# Editing a minibinder against a Streptomyces SbtR-like protein

The target is the transcriptional regulator SbtR-like C-terminal domain-containing protein from Streptomyces.

Target sequence: MRGVPARRVRSRAAGSGAPGSAGSGRGALPARKSSPTWVTDAHEQATATEDPWQALSGFFEQMLTTQAHNRAVVESYAARGGPTSSCAQRCYSFIDELRTRCMDAGLLRPDVTTDDLVLLSGSLSQAVLTAGESHPGQWRRLLRISLDGLSSRNTEPLPEPAVGEEQFLTVR

Starting binder: DDERIAEHLAALAERDPDMSEDVLYAFMNVRQGEGPLTERFADRFEDAESDEELDAVVDEFIDAAIEALR

Structure prediction before any mutation:
């Protein structure tokens, strides 16, 4: 299975011309003009977090907490055909960074890919919506179950080969 | 109010679904007091006194968020 370059994440067609490309020439990594603002805050928080596992788990928790606190608008938006899972795909490179930190520290099971984490994120986002107002914190249980399953303590191989990034990233 | 705001944001998705979702998250951030648009917009969504006033604030927010995200 191949890893995922950002281009497969609907790269804004490189040639879109949006490019602060003119303004910065020197290759800084501005998590900015093309990232949602809540993602920028979560990026900064996770980057400042020294423990790789806490950085990864905290990023997912912050992402889901934001959705849960804004559930009514998210639910109404989704009901009108608004896409609700593509934001995780747009954070692909940062999720890959968090994954890599955990892998390097030996904390994450070695057979988990960035595509797996992106798909999991979208599934957990859907759990926020499915739980409804009647069960507002149930997504926290699924997050913990998921994080426990990602731990390197788990040695039974995952079934199925990992899927190619293009297949997941082109599905909305 | 949330339903009306969501209608505006979802209509954007017909033109640019990725931008529409990005603007949704920018809105959620403002509601939580975070991000660069907070000072400009956080109180204005709650202070709108009519549907027409809310529509105008949302349209202005969408334009500002799109500019900030590009």
């Amino acid at each position: 299975m191949r890893g995922v370059p950002a281009r497969r994440v609907r790269s804004r067609a490189a040639g879109s011309g949006a490019p602060g490309s003119a303004g910065s020439g020197r290759g800084a990594l501005p998590a900015r003009k093309s990232s949602p603002t809540w993602v920028t805050d979560a990026h900064e928080q996770a980057t400042a977090t020294e423990d790789p596992w806490q950085a990864l788990s905290g990023f997912f928790e912050q992402m889901l907490t934001t959705q849960a606190h804004n559930r009514a608008v998210v639910e109404s938006y989704a009901a009108r055909g608004g896409p609700t899972s593509s934001c995780a795909q747009r954070c692909y490179s940062f999720i890959d960074e968090l994954r890599t930190r955990c892998m390097d520290a030996g904390l994450l099971r070695p057979d988990v890919t960035t595509d797996d984490l992106v798909l999991l994120s979208g599934s957990l986002s859907q759990a926020v919506l499915t739980a409804g107002e009647s069960h507002p914190g149930q997504w926290r249980r699924l997050l913990r179950i998921s994080l426990d399953g990602l731990s390197s303590r788990n040695t039974e191989p995952l079934p199925e080969p990992a899927v190619g990034e293009e297949q997941f990233l082109t599905v909305r | 109010d949330d339903e009306r705001i969501a209608e505006h944001l979802a209509a954007l998705a017909e033109r640019d679904p990725d931008m529409s979702e990005d603007v949704l998250y920018a809105f959620m951030n403002v509601r939580q007091g975070e991000g660069p648009l907070t000072e400009r917009f956080a109180d204005r969504f709650e202070d709108a006194e009519s549907d027409e006033e809310l529509d105008a604030v949302v349209d202005e927010f969408i334009d500002a968020a799109i500019e900030a995200l590009r």

All structures and changes in binding described here come from computation, not experiment.

## Trial 1: Glutamine in place of Leu69

With glutamine in place of Leu69, predicted affinity is about level with the template, meaning the best design so far, here the starting binder. Leucine only grazes the target's Ser34 and Pro36, while glutamine rests on Pro36 and hydrogen-bonds to Thr37. The binder shifts, trading contacts elsewhere, and the edit is not kept.

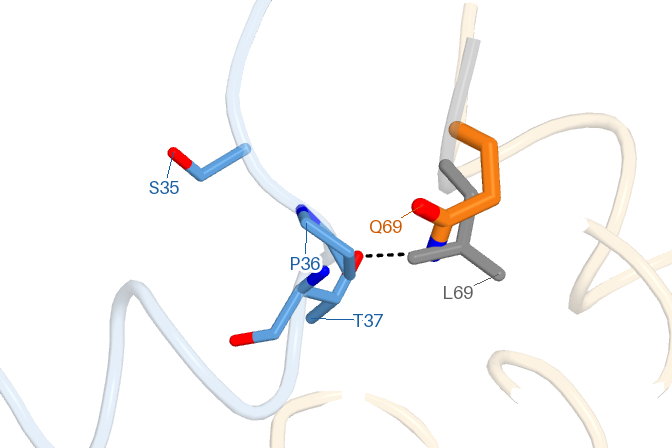
Position 69 overlaid, with the old leucine gray, the new glutamine orange and target Ser35, Pro36 and Thr37 blue. The close-ups each come from a single predicted structure, whose polar contacts are dashed; some don't hold up in repeat predictions, and the text doesn't count them.

## Trial 2: Arginine in place of Phe27, serine in place of Gly35

Arginine in place of Phe27, with serine in place of Gly35, comes out far behind in the prediction. Phe27 lies against target Val73, but neither new residue holds a contact, and the binder sits differently. Losing that hydrophobic pairing is a plausible cause, though the edits are not separated.

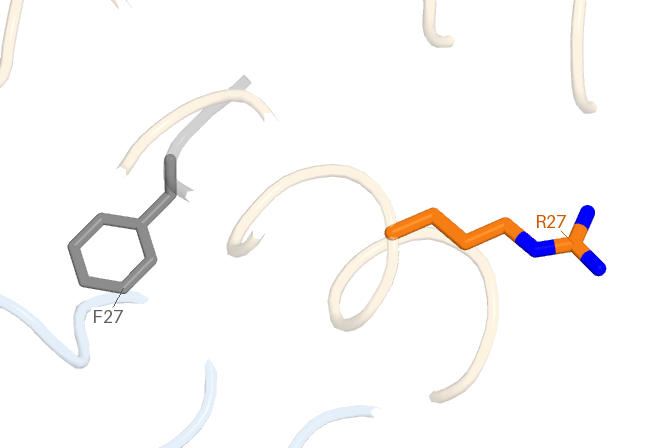
Arginine overlaid on Phe27, with no target residue near enough to draw.

## Trial 3: Phenylalanine in place of Tyr25

Phenylalanine in place of Tyr25 leaves predicted affinity essentially unchanged. The ring still meets the target's Trp38 and Cys87 and adds Gln67, suggesting that the hydroxyl matters little. The template retains tyrosine.

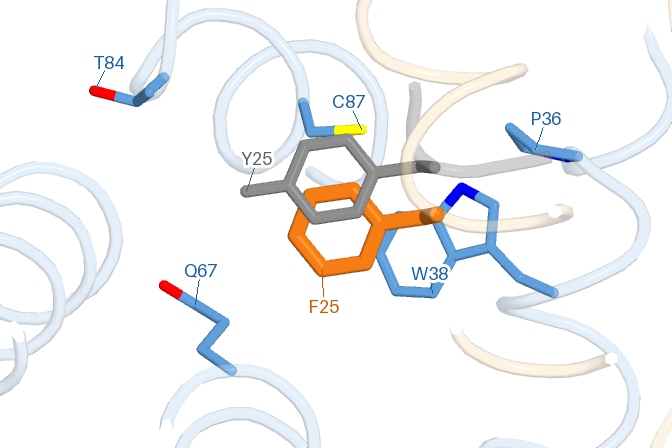
Phenylalanine in place of Tyr25, near target Trp38, Gln67 and Cys87.

## Trial 4: Aspartate in place of Pro17

With aspartate in place of Pro17, predicted affinity decreases sharply. This loop proline only brushes the target's Tyr77 and Pro83, yet the variant cannot be placed reliably. Such light contacts do not explain the loss; proline may help shape the loop.

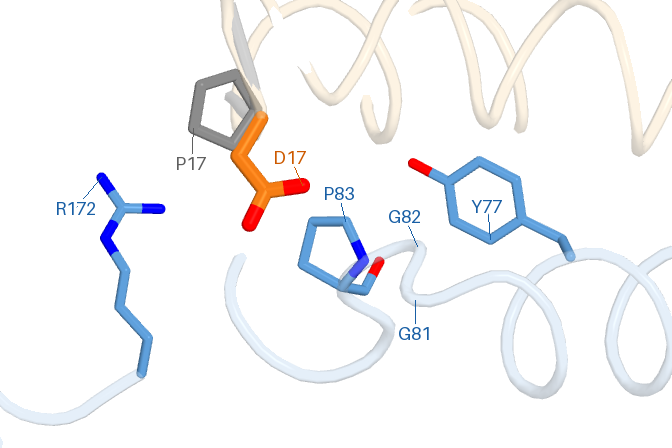
Aspartate in place of Pro17, laid onto the template's pose near target Tyr77 and Pro83.

## Trial 5: Alanine in place of Ser20, proline in place of Glu21

Alanine in place of Ser20, with proline in place of Glu21, comes out ahead in the prediction. The old pair hydrogen-bonds to the target's Tyr77, Ser86 and Cys87. In the shifted complex those bonds are gone: Ala20 skims Tyr77, and Pro21 nestles against target Pro83, Ser85 and Ser86. Proline often suits a helix's first turn and may steady helix 2, though either edit could contribute. Both enter the template.

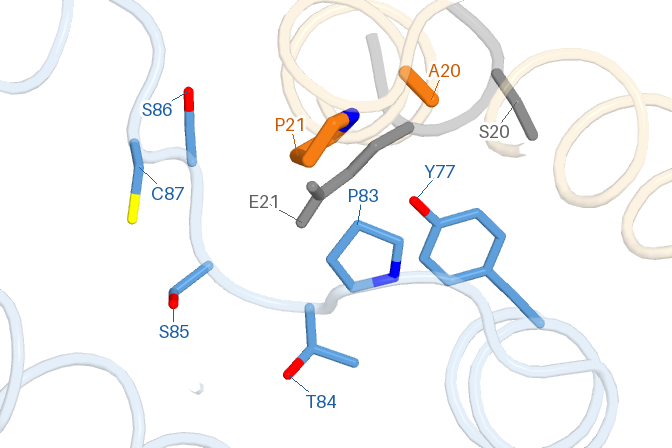
Alanine and proline in place of Ser20 and Glu21, beside target Tyr77, Pro83 and Ser86.

## Trial 6: Leucine in place of Pro17

Leucine in place of Pro17 makes predicted affinity much lower. Leucine touches target Pro83 more fully, but the binder moves, its Asn29 exchanging target Thr40 for Trp38. Since charged and hydrophobic replacements both fare poorly, proline's backbone constraint is probably what counts.

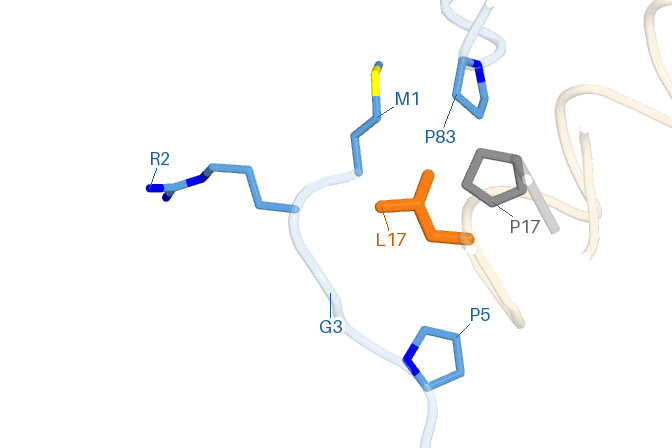
Leucine in place of Pro17, with target Met1, Arg2 and Pro83.

## Trial 7: Arginine in place of Tyr25

Arginine in place of Tyr25 falls far behind in the prediction. In this template, tyrosine contacts the target's Met63 and Gln67, hydrogen-bonding to the latter. The variant has no dependable placement, perhaps because a flexible, charged chain cannot fill the ring's partly hydrophobic site.

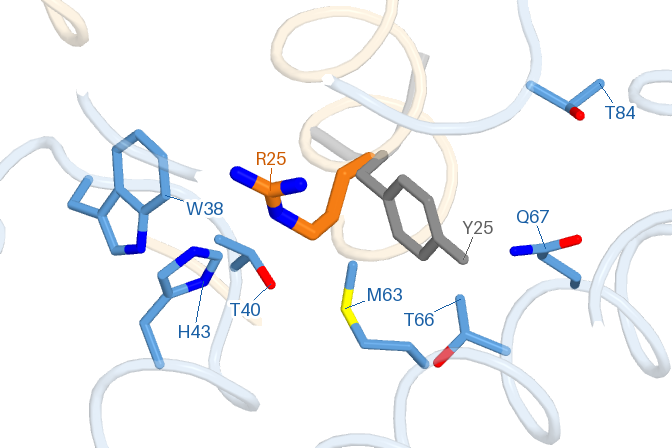
Arginine in place of Tyr25, laid onto the template's pose near target Trp38, Met63 and Gln67.

## Trial 8: Glutamate in place of Ala6, glutamine in place of Pro36

With glutamate in place of Ala6 and glutamine in place of the binder's Pro36, predicted affinity decreases steeply. Ala6, in helix 1, fits against target Ser76 and Tyr77, while the loop proline leans on target Trp38. The variant's position is uncertain. Glutamate may crowd a snug site, but losing proline could also matter.

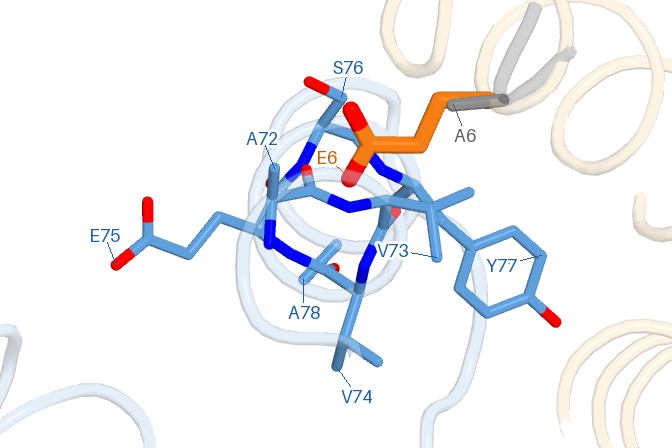
Glutamate in place of Ala6, laid onto the template's pose by target Ser76 and Tyr77.

## Trial 9: Lysine in place of Ala26, threonine in place of Arg31

Lysine in place of Ala26 and threonine in place of Arg31 together give far lower predicted affinity. Within helix 2, Ala26 has no lasting target contact, and Arg31 scarcely reaches target Asn70 and Val73. No convincing arrangement emerges for the variant, and the contacts leave this unexplained.

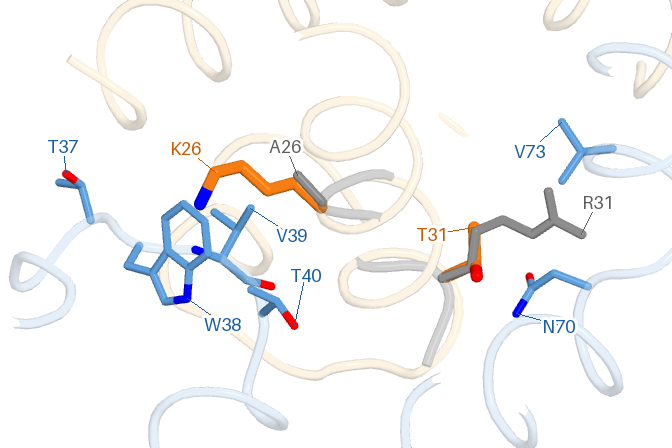
Lysine and threonine in place of Ala26 and Arg31, laid onto the template's pose near target Trp38, Asn70 and Val73.

## Trial 10: Serine in place of Pro21, proline in place of Glu34

Serine in place of Pro21, with proline in place of Glu34, comes out behind in the prediction. Serine contacts target Thr84 and hydrogen-bonds to Ser86, giving up proline's contact with Pro83. The loop edit removes a negative charge near target Asp41, along with most of the contact there. Any electrostatic relief seems insufficient, and neither edit can be singled out.

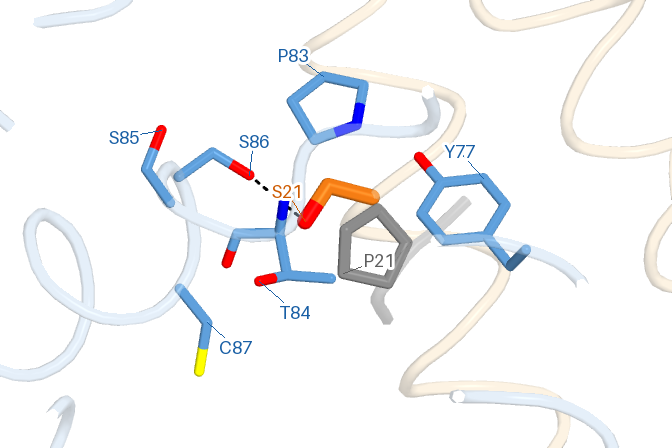
Serine in place of Pro21, beside target Pro83, Thr84 and Ser86.

## Trial 11: Aspartate in place of Asn29

With aspartate in place of Asn29, predicted affinity increases greatly. Asparagine, in helix 2, touches target Thr40. Aspartate instead settles against the target's Pro36 and Thr37 and hydrogen-bonds to the backbone of Thr37 and Trp38. A target helix begins here, and its exposed backbone NH groups probably favor a negative carboxylate. The binder also shifts, bringing its Ala13 to target Pro83 and its Asp18 and Met19 to target Arg32. This design becomes the template.

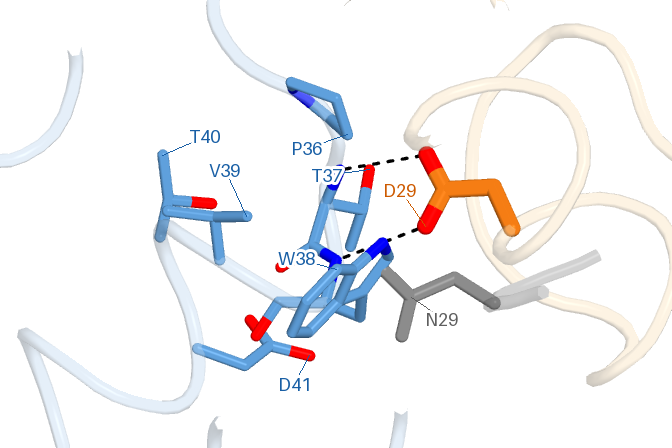
Aspartate in place of Asn29, with target Pro36, Thr37 and Trp38.

## Trial 12: Tyrosine in place of Leu24, valine in place of Asp29

Tyrosine in place of Leu24, with valine in place of Asp29, lands far behind in the prediction. Position 24 keeps target Tyr77 but exchanges Val73 for Val74. Valine's side chain cannot accept hydrogen bonds, and those to target Thr37 and Trp38 vanish. That loss is a likely contributor, although the bulkier tyrosine may share responsibility.

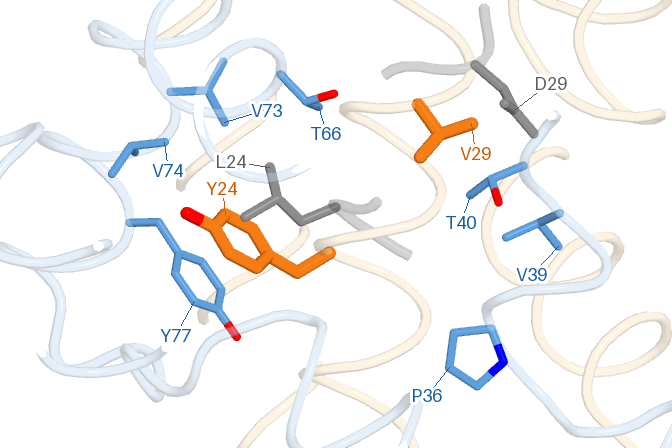
Tyrosine and valine in place of Leu24 and Asp29, with target Thr66, Val73, Val74 and Tyr77.

## Trial 13: Glutamate in place of Pro21

With glutamate in place of Pro21, restoring the starting residue, predicted affinity is much lower. Proline sits against the target's Pro83 and Cys87; glutamate moves to Thr84 and Ser85, hydrogen-bonding to the latter's backbone. The binder's Ala13, Asp18 and Met19 also lose contacts. This single edit shows that proline itself matters in this template, possibly by holding the binder in register.

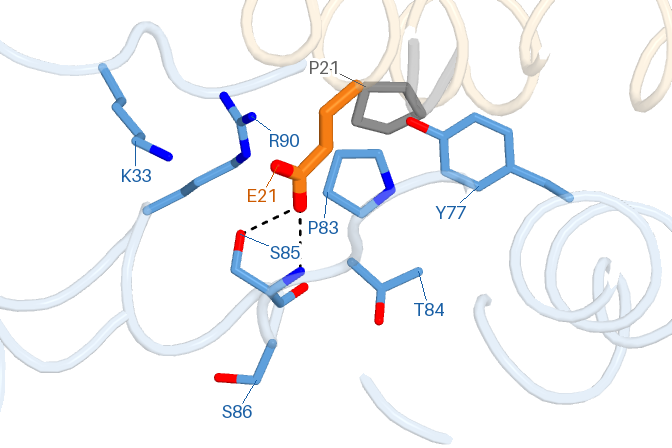
Glutamate in place of Pro21, near target Pro83, Thr84 and Ser85.

## Trial 14: Phenylalanine in place of Tyr25

Phenylalanine in place of Tyr25, now alongside Asp29, roughly ties with the template in the prediction. Both residues contact the target's Pro36, Trp38, Val39 and Cys87 and make a backbone hydrogen bond to Trp38. The hydroxyl's bond to target Gln67 gives way to simple packing, apparently at little cost. Tyrosine stays.

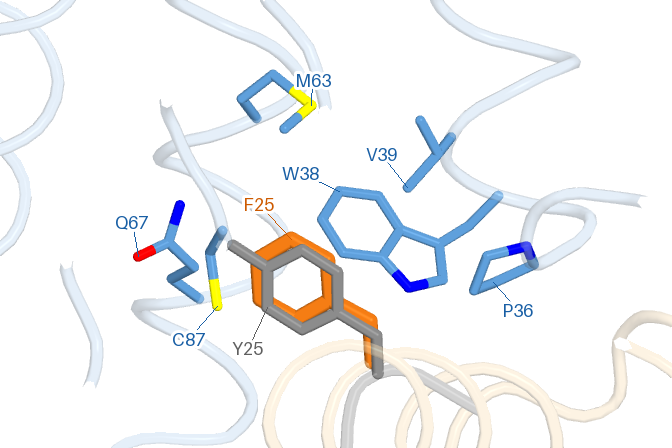
Phenylalanine in place of Tyr25, among target Pro36, Trp38, Val39, Gln67 and Cys87.

## Trial 15: Lysine in place of Pro21, glutamate in place of Leu69

With lysine in place of Pro21 and glutamate in place of Leu69, predicted affinity decreases by a wide margin. Lysine retains target Pro83 but loses Cys87. At the end of helix 4, glutamate loses leucine's contact with target Pro36 and its backbone hydrogen bond to Lys33. Position 21 is already known to be sensitive, but either edit could be costly.

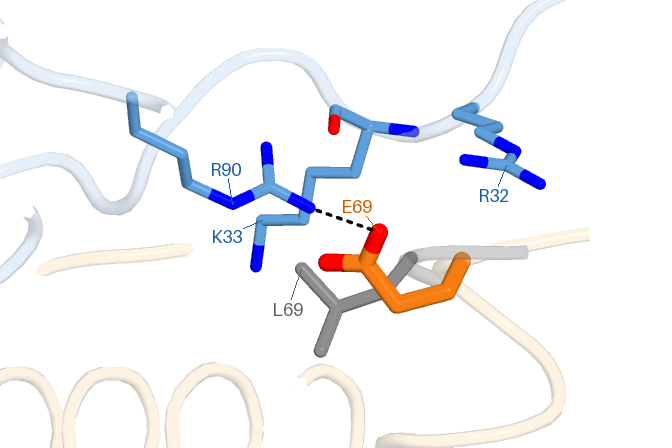
Glutamate overlaid on Leu69, near target Arg32, Lys33 and Arg90.

## Trial 16: Leucine in place of Ala68

Leucine in place of Ala68 makes no appreciable difference to predicted affinity. Both hydrogen-bond to target Ser34 through their own backbone, so the larger side chain seems to add nothing. The template keeps alanine.

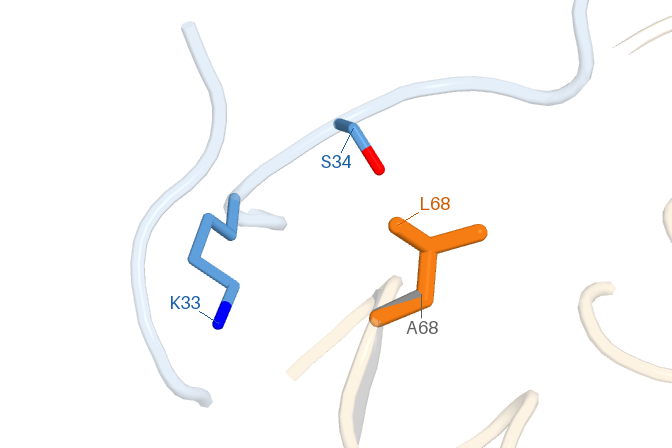
Leucine overlaid on Ala68, beside target Lys33 and Ser34.

## The final design

The best design is that of trial 11, with alanine in place of Ser20, proline in place of Glu21 and aspartate in place of Asn29. Its predicted affinity is far higher than the starting binder's, and its interface is modelled with confidence.

Final binder: DDERIAEHLAALAERDPDMAPDVLYAFMDVRQGEGPLTERFADRFEDAESDEELDAVVDEFIDAAIEALR

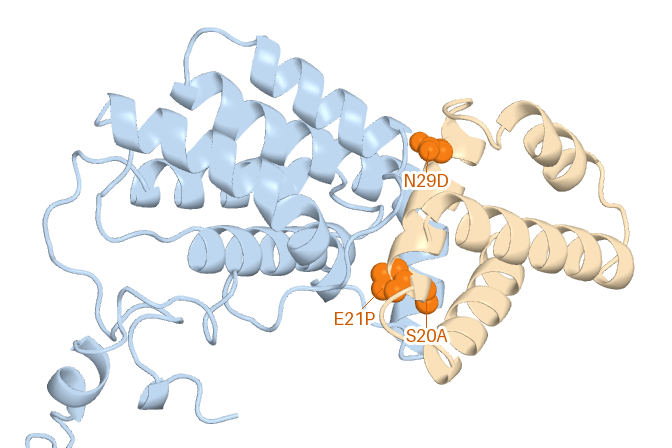
The final complex, with the target pale blue, the binder pale orange and binder Ala20, Pro21 and Asp29 as orange spheres.

## What this target wants from a binder

The predictions favor an interface centered on binder helix 2: aspartate at 29 to meet the target backbone at Thr37 and Trp38, proline at 21 against target Pro83 and Cys87, and tyrosine or phenylalanine at 25 beside target Trp38.

Other contacts support these in the model, though none is tested alone. The binder's small Ala6 and hydrophobic Leu9, Leu24 and Phe27 cover the target's Val73 and Tyr77 patch. Binder Glu7 forms a salt bridge with target Arg80, as binder Asp22 does with Arg32 and Arg90. The binder's last residues use their backbone to hold target Lys33 and Ser34.

The predictions argue against replacing Pro17, returning glutamate to 21 or putting arginine at 25. Less certainly, because the edits come in pairs, they disfavor charge at 6 or 27, tyrosine at 24 and valine at 29.